Designing a minibinder against YdeE

The surface our binder covers is rich in tryptophan and tyrosine, drawn from helices and strands and bordered by loops that carry leucine and proline. It belongs to YdeE, a predicted transcriptional regulator with an AraC-type DNA-binding domain; the sequence here may be just one domain of the protein.

The target: MKTEKETLSAFPLIGITVRTSNAEGHAAKDIPELWTRFWASNVAAQLAGRVGDDIYSVYTEYEGDYTQPYTTLIGYRVENLDHIPDGFTGLMIEGGPYLKYTVKGNLLQGAVFNAWQEIWNTDIPRAYTADFEIYGPGSQNPLDAEVDIYLAVKS

The starting binder, 69 residues long: DEVEKALRKLLFMVILSVLGLGYAGYPNGMSKKEIKKKLRKTAKKLAKILDGVSDDDADDIVEKLMKLI

In silico complex, binder last:
Amino acid sequence: MKTEKETLSAFPLIGITVRTSNAEGHAAKDIPELWTRFWASNVAAQLAGRVGDDIYSVYTEYEGDYTQPYTTLIGYRVENLDHIPDGFTGLMIEGGPYLKYTVKGNLLQGAVFNAWQEIWNTDIPRAYTADFEIYGPGSQNPLDAEVDIYLAVKS
Amino acid sequence: DEVEKALRKLLFMVILSVLGLGYAGYPNGMSKKEIKKKLRKTAKKLAKILDGVSDDDADDIVEKLMKLI
Repeated sequence: MKTEKETLSAFPLIGITVRTSNAEGHAAKDIPELWTRFWASNVAAQLAGRVGDDIYSVYTEYEGDYTQPYTTLIGYRVENLDHIPDGFTGLMIEGGPYLKYTVKGNLLQGAVFNAWQEIWNTDIPRAYTADFEIYGPGSQNPLDAEVDIYLAVKS
Repeated sequence: DEVEKALRKLLFMVILSVLGLGYAGYPNGMSKKEIKKKLRKTAKKLAKILDGVSDDDADDIVEKLMKLI
């Protein structure tokens, strides 16, 4: 898995959320259900200030590290957070240093999941502010997809 | 082709919504019968969102996914 250090400027997202954890299979139920809700409610059509079509899957508000509860947001980049529709959550992704992981493979065979397994088993100085997956044009063929993972790290 | 684009999108949506193969991982503990039932329900629900995708198209996607898992 290719890894590059990248410094980002802060940027806003709007999406829908769920509070979950990796314990006891909660995330394995909650996150797919959030994706179902994301599609079924047509979130893209409800965000007037949406910037592009890239879908962000964000993990944030950690109670500690990845083994503790956290919030998942699925949504889009927007111009600003001035108008957040009812039922949606705004989130400012913090500027600063990130590790960018370029994941290439078959989503059905767990390409993104395997990438997270590797991250969790690697000693990385994680900030635990917000981490995210970007589903852009390269992800449109899920059997041969490219997905970027951004992992927030300490300076 | 608009039909192929819509079917590819349905496949993408269903993979993320049912199989959880991103951050959360594979839905462990479900039988193949339970997975197929959830795939059918979700694929038919999501196909209604896409223009030009029939219930038969949703069934075809489910059968394709079942052969791959």

Every structure and binding outcome we discuss is a computed prediction, with nothing measured at the bench.

At the outset, the binder's first helix lies across target W35, W39, L107 and P142. The loop after it reaches target Y59, W116 and W120, while the second helix touches target W39 and the third meets target L108. Each design is built on the current lead and compared with it.

We begin with G25K and L39V. Binder G25, in the loop, grazes target F113, and L39, in the binder's second helix, has no lasting contact. Does the binder become weaker or stronger?

Prediction: much stronger, and this becomes the current lead. K25 rests against target F113, while V39 stays off the target. Binder S17 gains a hydrogen bond to target W39, though the third helix gives up some contact with target L108. The lysine's long hydrocarbon stem may cover the aromatic ring as glycine cannot, but we cannot separate the two substitutions.

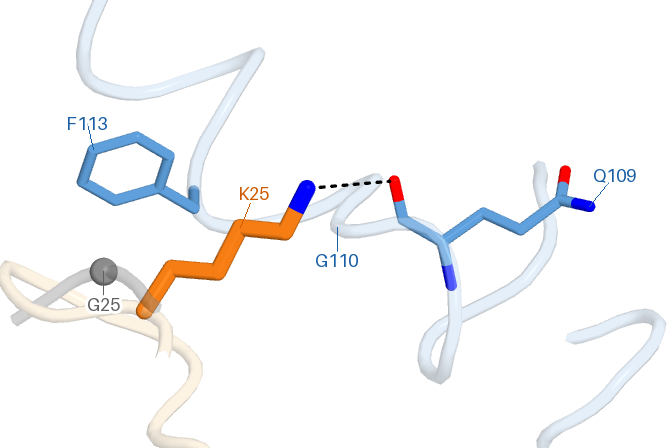
G25K beside target Q109, G110 and F113, with the old side chain in gray, the new in orange and target residues in blue. Each close-up shows one of several predicted models, with close polar atoms joined by dashes; the discussion ignores those that don't recur across predictions.

Binder R8, in the first helix, lies against target N141 and P142, whereas the binder's loop residue P27 has no regular partner. How is binding affected by R8Q with P27K?

Prediction: very negatively. Q8 hydrogen-bonds to the backbone of target Q140 and K27 finds no partner. The binder moves, and its F12 leaves target L107 and Y135. Losing proline's stiffness may unsettle the loop.

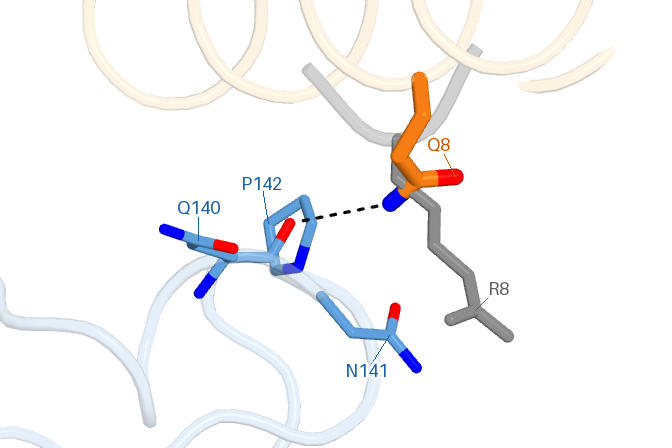
R8Q beside target Q140, N141 and P142.

Now take R8Q with I49E and D51Y, both in the second helix. Binder R8 meets target N141 and P142, I49 touches target W39, and D51 has no lasting contact. What happens to affinity?

Prediction: affinity rises. The current lead now carries these substitutions along with G25K and L39V. Q8 keeps target N141, and neither E49 nor Y51 holds on to the target. The backbones of binder M13 and G20 gain hydrogen bonds to target W39 and W35 respectively, while binder L21 loses its backbone bond to target F113. The benefit may be indirect, since the substituted residues' own contacts do not explain it.

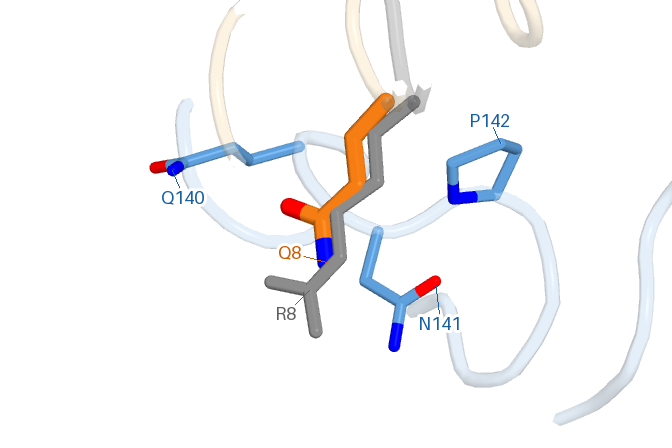
R8Q with target Q140, N141 and P142 around it.

In the loop, binder L21 contacts target L107 and Y135; at the chain's end, binder I69 contacts target L108 and L143. Would L21S with I69T be a gain or a loss?

Prediction: neither one, so the current lead stands. S21 hydrogen-bonds to target W35, S57 and Y59, and T69 retains target L108. The new polar bonds plausibly offset the loss of greasy contact and of binder G20's bond to target W35.

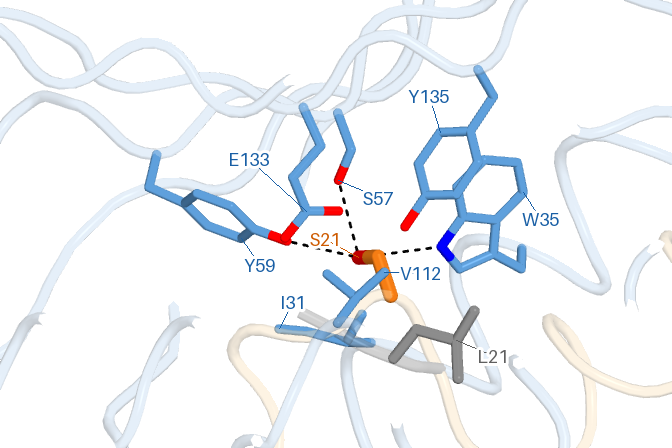
L21S among target W35, S57, Y59 and Y135.

Binder G20 has that backbone bond to target W35. Further along the loop, binder Y26 bonds to the backbone of target L108 and lies over target Q109, G110 and F113. Briefly, what does G20I with Y26T do to binding?

Prediction: impairs it severely. I20 meets target I31 and P32, T26 has no stable contact, and the binder sits differently. Threonine is probably too short to replace the ring, and isoleucine may resist a turn that glycine makes easily.

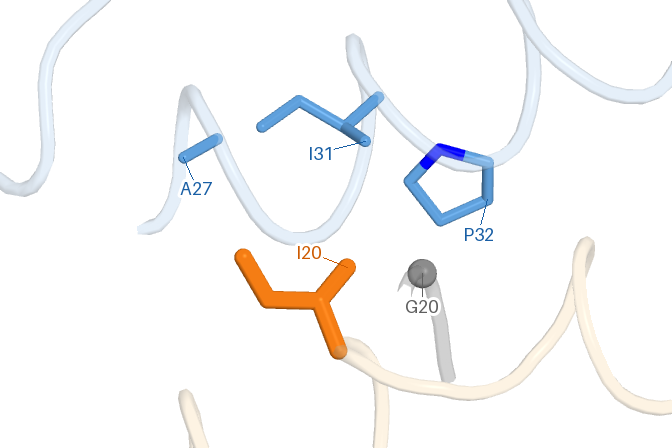
G20I near target A27, I31 and P32, with the old binder laid onto the new pose.

Back in the first helix, binder L16 rests on target W35, and V18 just brushes target P32. Is the binder weaker or stronger with L16Y and V18Y?

Prediction: much weaker. Y16 adds target L107 and Y135, hydrogen-bonding to the latter, while Y18 remains marginal. Yet binder M13, S17 and G20 all lose their hydrogen bonds to the target's tryptophans. The larger rings may prop the helix out of place.

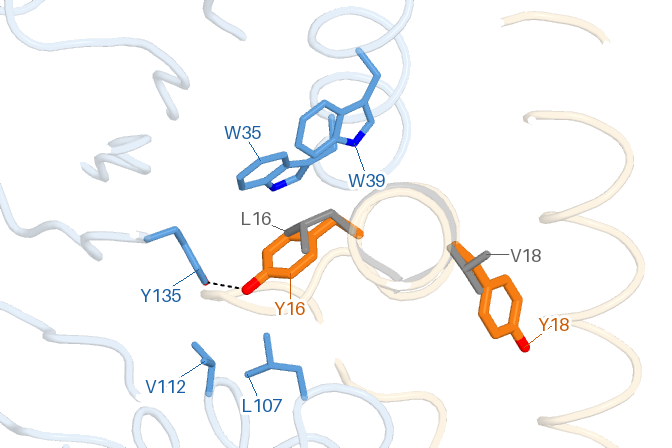
L16Y and V18Y with target W35, W39, L107 and Y135.

Binder L21 sits against target L107 and Y135, while L50 and L68, in the binder's later helices, only skim target W39 and L143 respectively. How is binding affected by L21A, L50Y and L68H?

Prediction: negatively. A21 scarcely reaches target Y135, Y50 settles against target W39 and N42, and H68 stays peripheral. Binder S17 loses its bond to target W39. Alanine may surrender leucine's contacts without the hydrogen bonds serine offers in exchange.

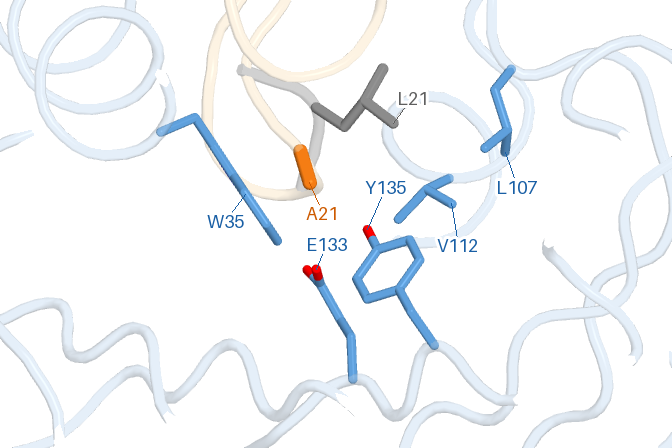
L21A amid target W35, L107 and Y135.

Binder Y23 nestles among target Y59, Y62, Y66, Y70, W116 and W120, with side-chain hydrogen bonds to target Y62 and R126. Binder L11, in the first helix, covers target P142 and L143, and binder L21 meets target L107 and Y135. What happens to affinity with L11Y, L21F and Y23M?

Prediction: affinity falls steeply. M23 keeps the aromatic neighbours but loses the side-chain bonds, F21 moves over to target A28 and P32, and Y11 keeps only target P142. The missing tyrosine hydroxyl at binder position 23 is one plausible cause, and the displaced residue 21 another.

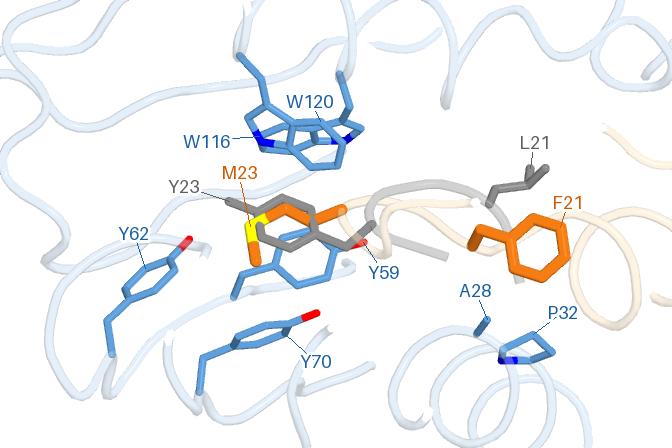
Y23M and L21F with target A28, P32, Y59, Y62 and W116.

Return to binder V18, which brushes target P32, and binder G20, bonded through its backbone to target W35. Would V18L with G20M be a gain or a loss?

Prediction: a large loss. The binder cannot be placed reliably, so we have no new contacts to read. A need for glycine where the helix ends would fit both this result and the design containing G20I.

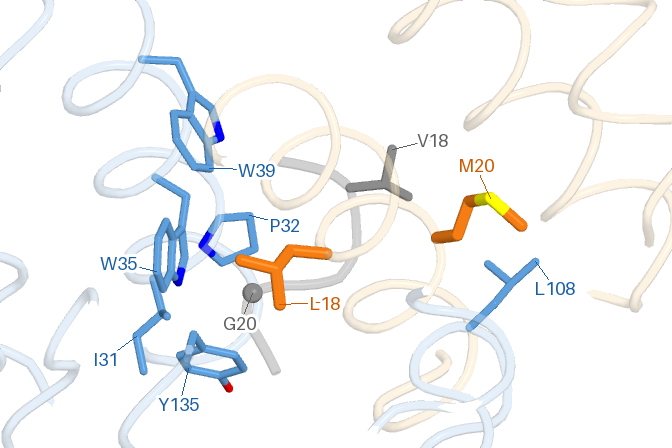
G20M and V18L near target I31, P32 and W35, with the variant laid onto the earlier design's pose.

In the first helix, binder M13 lies on target W39 and bonds to it through the backbone, and binder I15 touches target L107, L108 and P142. Binder K25 covers target F113. In short, what do M13A, I15F and K25H do to binding?

Prediction: they impair it greatly. A13 still touches target W39 but without the bond, F15 trades target L107 for L143, and H25 turns to target A28 and P32. Both helix and loop seem to fit less well, and no single substitution can be blamed.

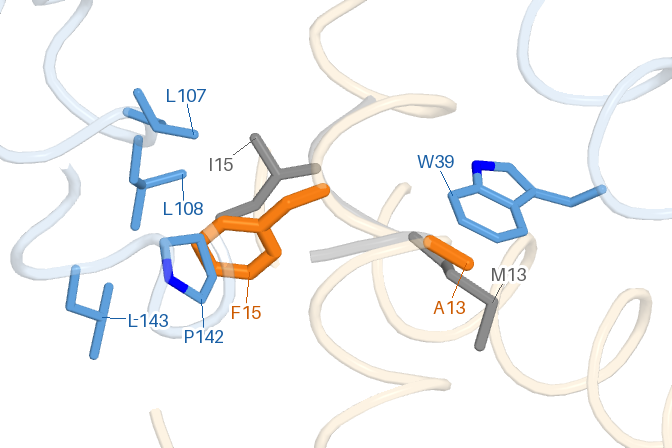
I15F and M13A beside target W39, L107, L108, P142 and L143.

Binder F12 reaches from the first helix to target W39, L107, Y135 and P142; a turn later, binder L16 meets target W35. Weaker or stronger with F12V and L16Y?

Prediction: far weaker. V12 reaches only target Q140 and P142. Y16 spreads across target W35, W39, L107 and Y135 and bonds to target S139. Apparently a ring at binder position 16 cannot stand in for the one at 12, even when it touches the same partners.

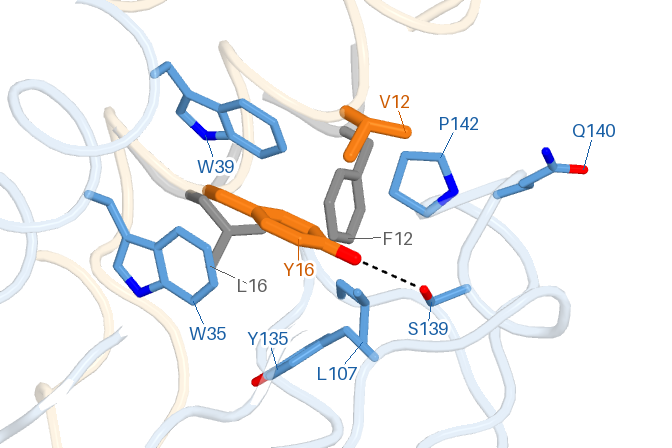
F12V and L16Y among target W35, W39, Y135, S139 and P142.

Binder F12 and L21 share target L107 and Y135, and the binder's G22 lies lightly against a patch including target V112, F113 and W116. How does binding respond to F12Y, L21N and G22S?

Prediction: negatively. Y12 hydrogen-bonds to target S139 and S22 to the backbone of target F113, while N21 moves to target A28, I31 and P32. Neither Y12 nor N21 holds target L107 or Y135, and binder G20 and Y23 lose their backbone bonds. The new polar contacts probably fail to repay those losses.

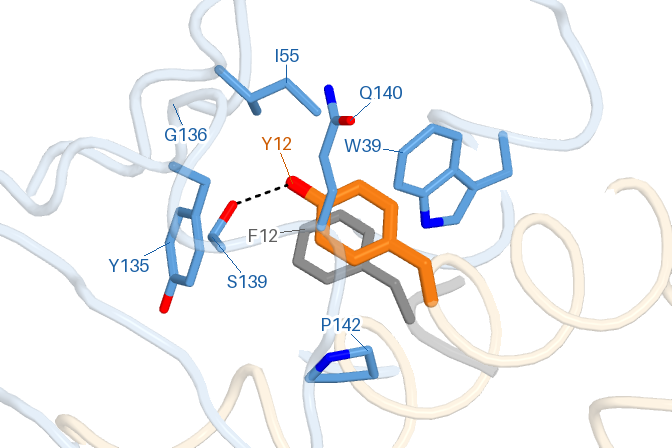
F12Y with target W39, Y135, S139, Q140 and P142.

Next, I15V removes a carbon from a side chain touching target L107, L108 and P142, and G22A adds one to the glycine that skims target F113 and its neighbours. What happens to affinity?

Prediction: affinity falls sharply. V15 keeps the same partners and A22 presses on target F113, but the binder is repositioned, its F12 leaving target L107 and Y135. Perhaps the loop has little room for a methyl group, though the shorter valine could also loosen the helix.

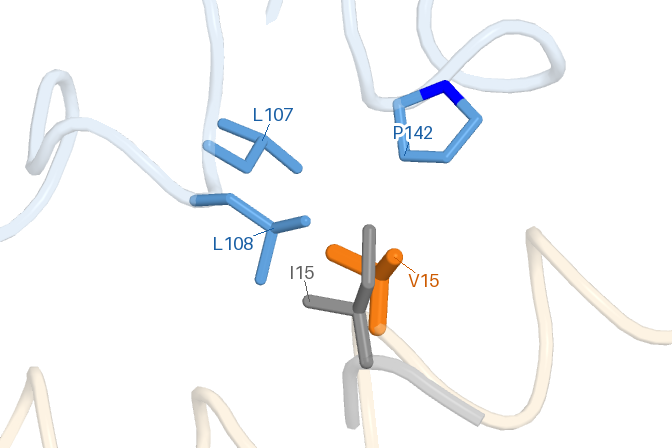
I15V against target L107, L108 and P142.

Late in the first helix, binder S17 hydrogen-bonds to target W39 and binder L19 touches target L108; binder Y23 occupies its aromatic pocket. Would S17Y, L19V and Y23W be a gain or a loss?

Prediction: a heavy loss. The binder shifts, with Y17 on target P32 and V19 on target V112. W23 still contacts target Y59, W116 and W120 but lacks the bonds to target Y62 and R126. Extra bulk seems a poor exchange for well-placed hydroxyls.

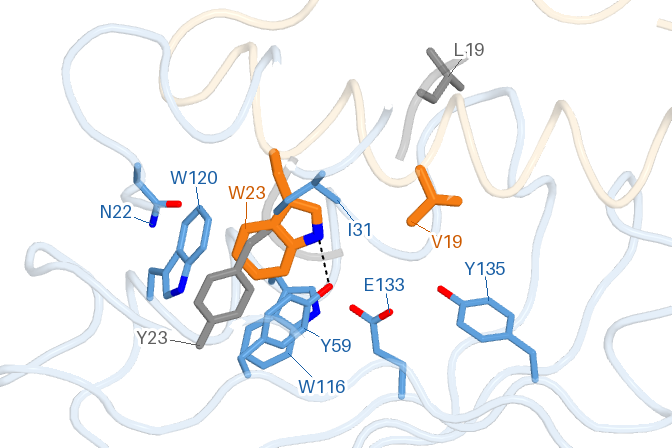
Y23W and L19V with target I31, Y59, W116 and W120.

Binder Q8 touches target N141, G20 bonds to target W35, and the binder's loop residue A24 rests on target I31. Briefly, what do Q8R, G20I and A24G mean for binding?

Prediction: they impair it badly. Neither R8 nor I20 keeps a dependable contact, and G24 only grazes target N22, F113 and W120. Arginine at binder position 8 served in an earlier lead, so suspicion falls more on the loop, where G20 is again replaced.

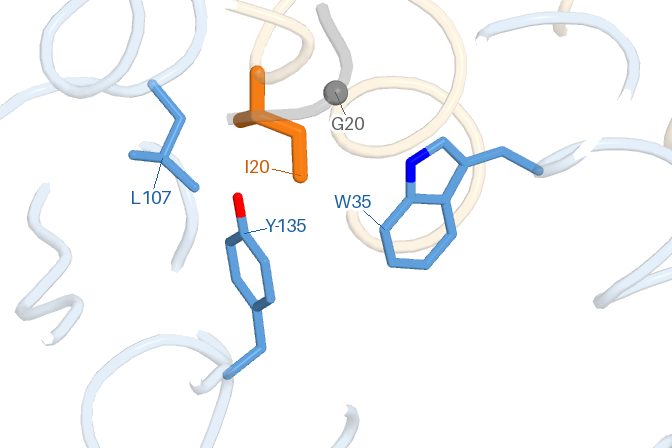
G20I near target W35, L107 and Y135, with the old binder laid onto the new pose.

Binder L16 lies on target W35, and the binder's terminal I69 on target L108 and L143. Is the design with L16F and I69F weaker or stronger?

Prediction: much weaker. F16 adds target L107 and Y135, F69 keeps only target L108, and binder S17 loses its bond to target W39. That bond also disappears in both designs containing L16Y, which suggests that a ring here disturbs the helix's seating.

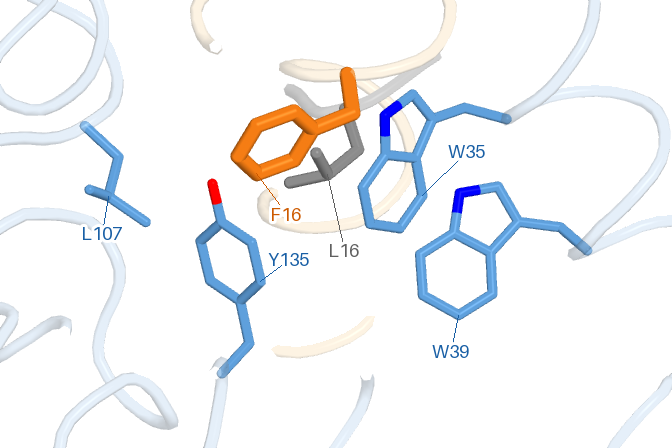
L16F among target W35, W39, L107 and Y135.

Binder L16, S17 and L19 engage target W35, W39 and L108 respectively. How is binding affected by L16E, S17D and L19A?

Prediction: very negatively. E16 touches both tryptophans and bonds to target W39, but D17 and A19 make only glancing contact, and binder M13 and G20 lose their backbone bonds. Taking acidic groups out of water to face a largely nonpolar surface is probably costly.

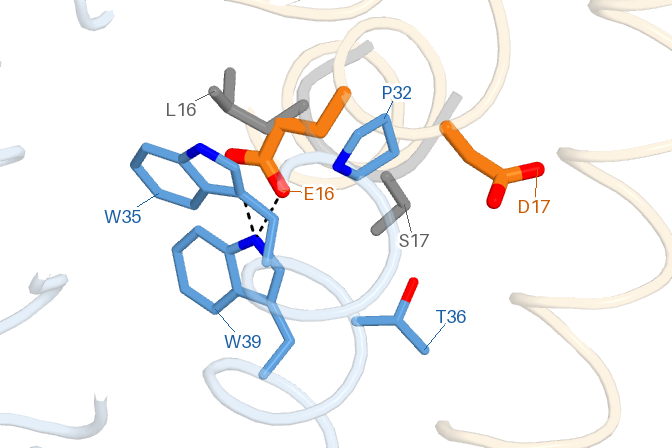
L16E and S17D beside target P32, W35, T36 and W39.

Recall that binder F12 spans target W39, L107, Y135 and P142, binder L16 meets target W35, and binder Y26 lies along target L108 to G110 and F113. What happens to affinity with F12D, L16F and Y26Q?

Prediction: affinity falls a long way. D12 retains only target P142, Q26 disengages, and binder L11 loses target P142 and L143. F16 touches target W35, W39 and Y135, which apparently cannot make up for removing an aromatic anchor from both helix and loop.

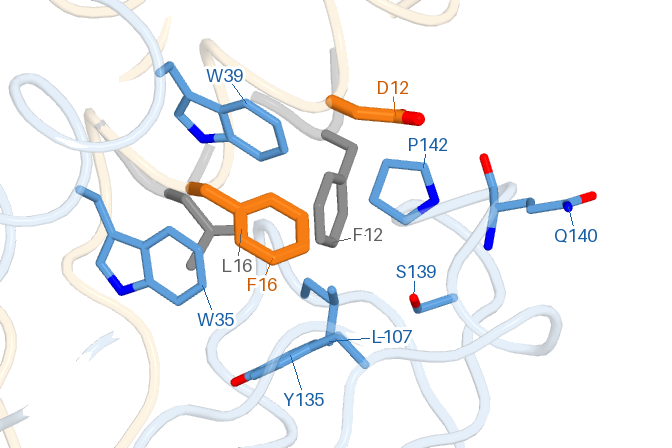
F12D and L16F with target W35, W39, L107, Y135 and P142.

The best design overall is therefore the third, carrying R8Q, G25K, L39V, I49E and D51Y. It is predicted to bind far better than the starting binder, and its interface is modelled with confidence.

Its sequence: DEVEKALQKLLFMVILSVLGLGYAKYPNGMSKKEIKKKVRKTAKKLAKELYGVSDDDADDIVEKLMKLI

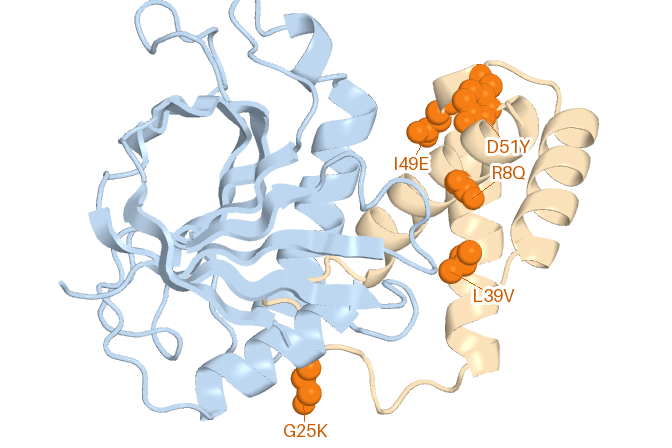
The whole final complex, with the target in pale blue, the binder in pale orange and side chains that differ from the start as orange spheres.

So what does this target want? The predictions favor a first helix with closely fitted nonpolar side chains: binder F12 between target W39, L107, Y135 and P142, supported by binder L11, M13, I15, L16 and L19, with the small S17 hydrogen-bonding to target W39. At the edges, binder Q8 meets target N141, and binder I69 covers target L108 and L143.

In the binder's loop, they favor glycine at 20 and 22, tyrosine at 23 to fill the aromatic pocket and bond to target Y62 and R126, and lysine at 25 with tyrosine at 26 over target F113. Binder position 21 accepts either leucine or a serine that finds hydrogen bonds.

The predictions disfavor designs with rings at binder position 16, acids on the helix face that meets the tryptophans, side chains on those two glycines, or replacements for binder F12, Y23 and Y26. Because substitutions always come in groups here, each preference is an inference. The recurring warning is that a new contact often accompanies weaker predicted binding when the hydrogen bonds to target W35 or W39 are lost along the way.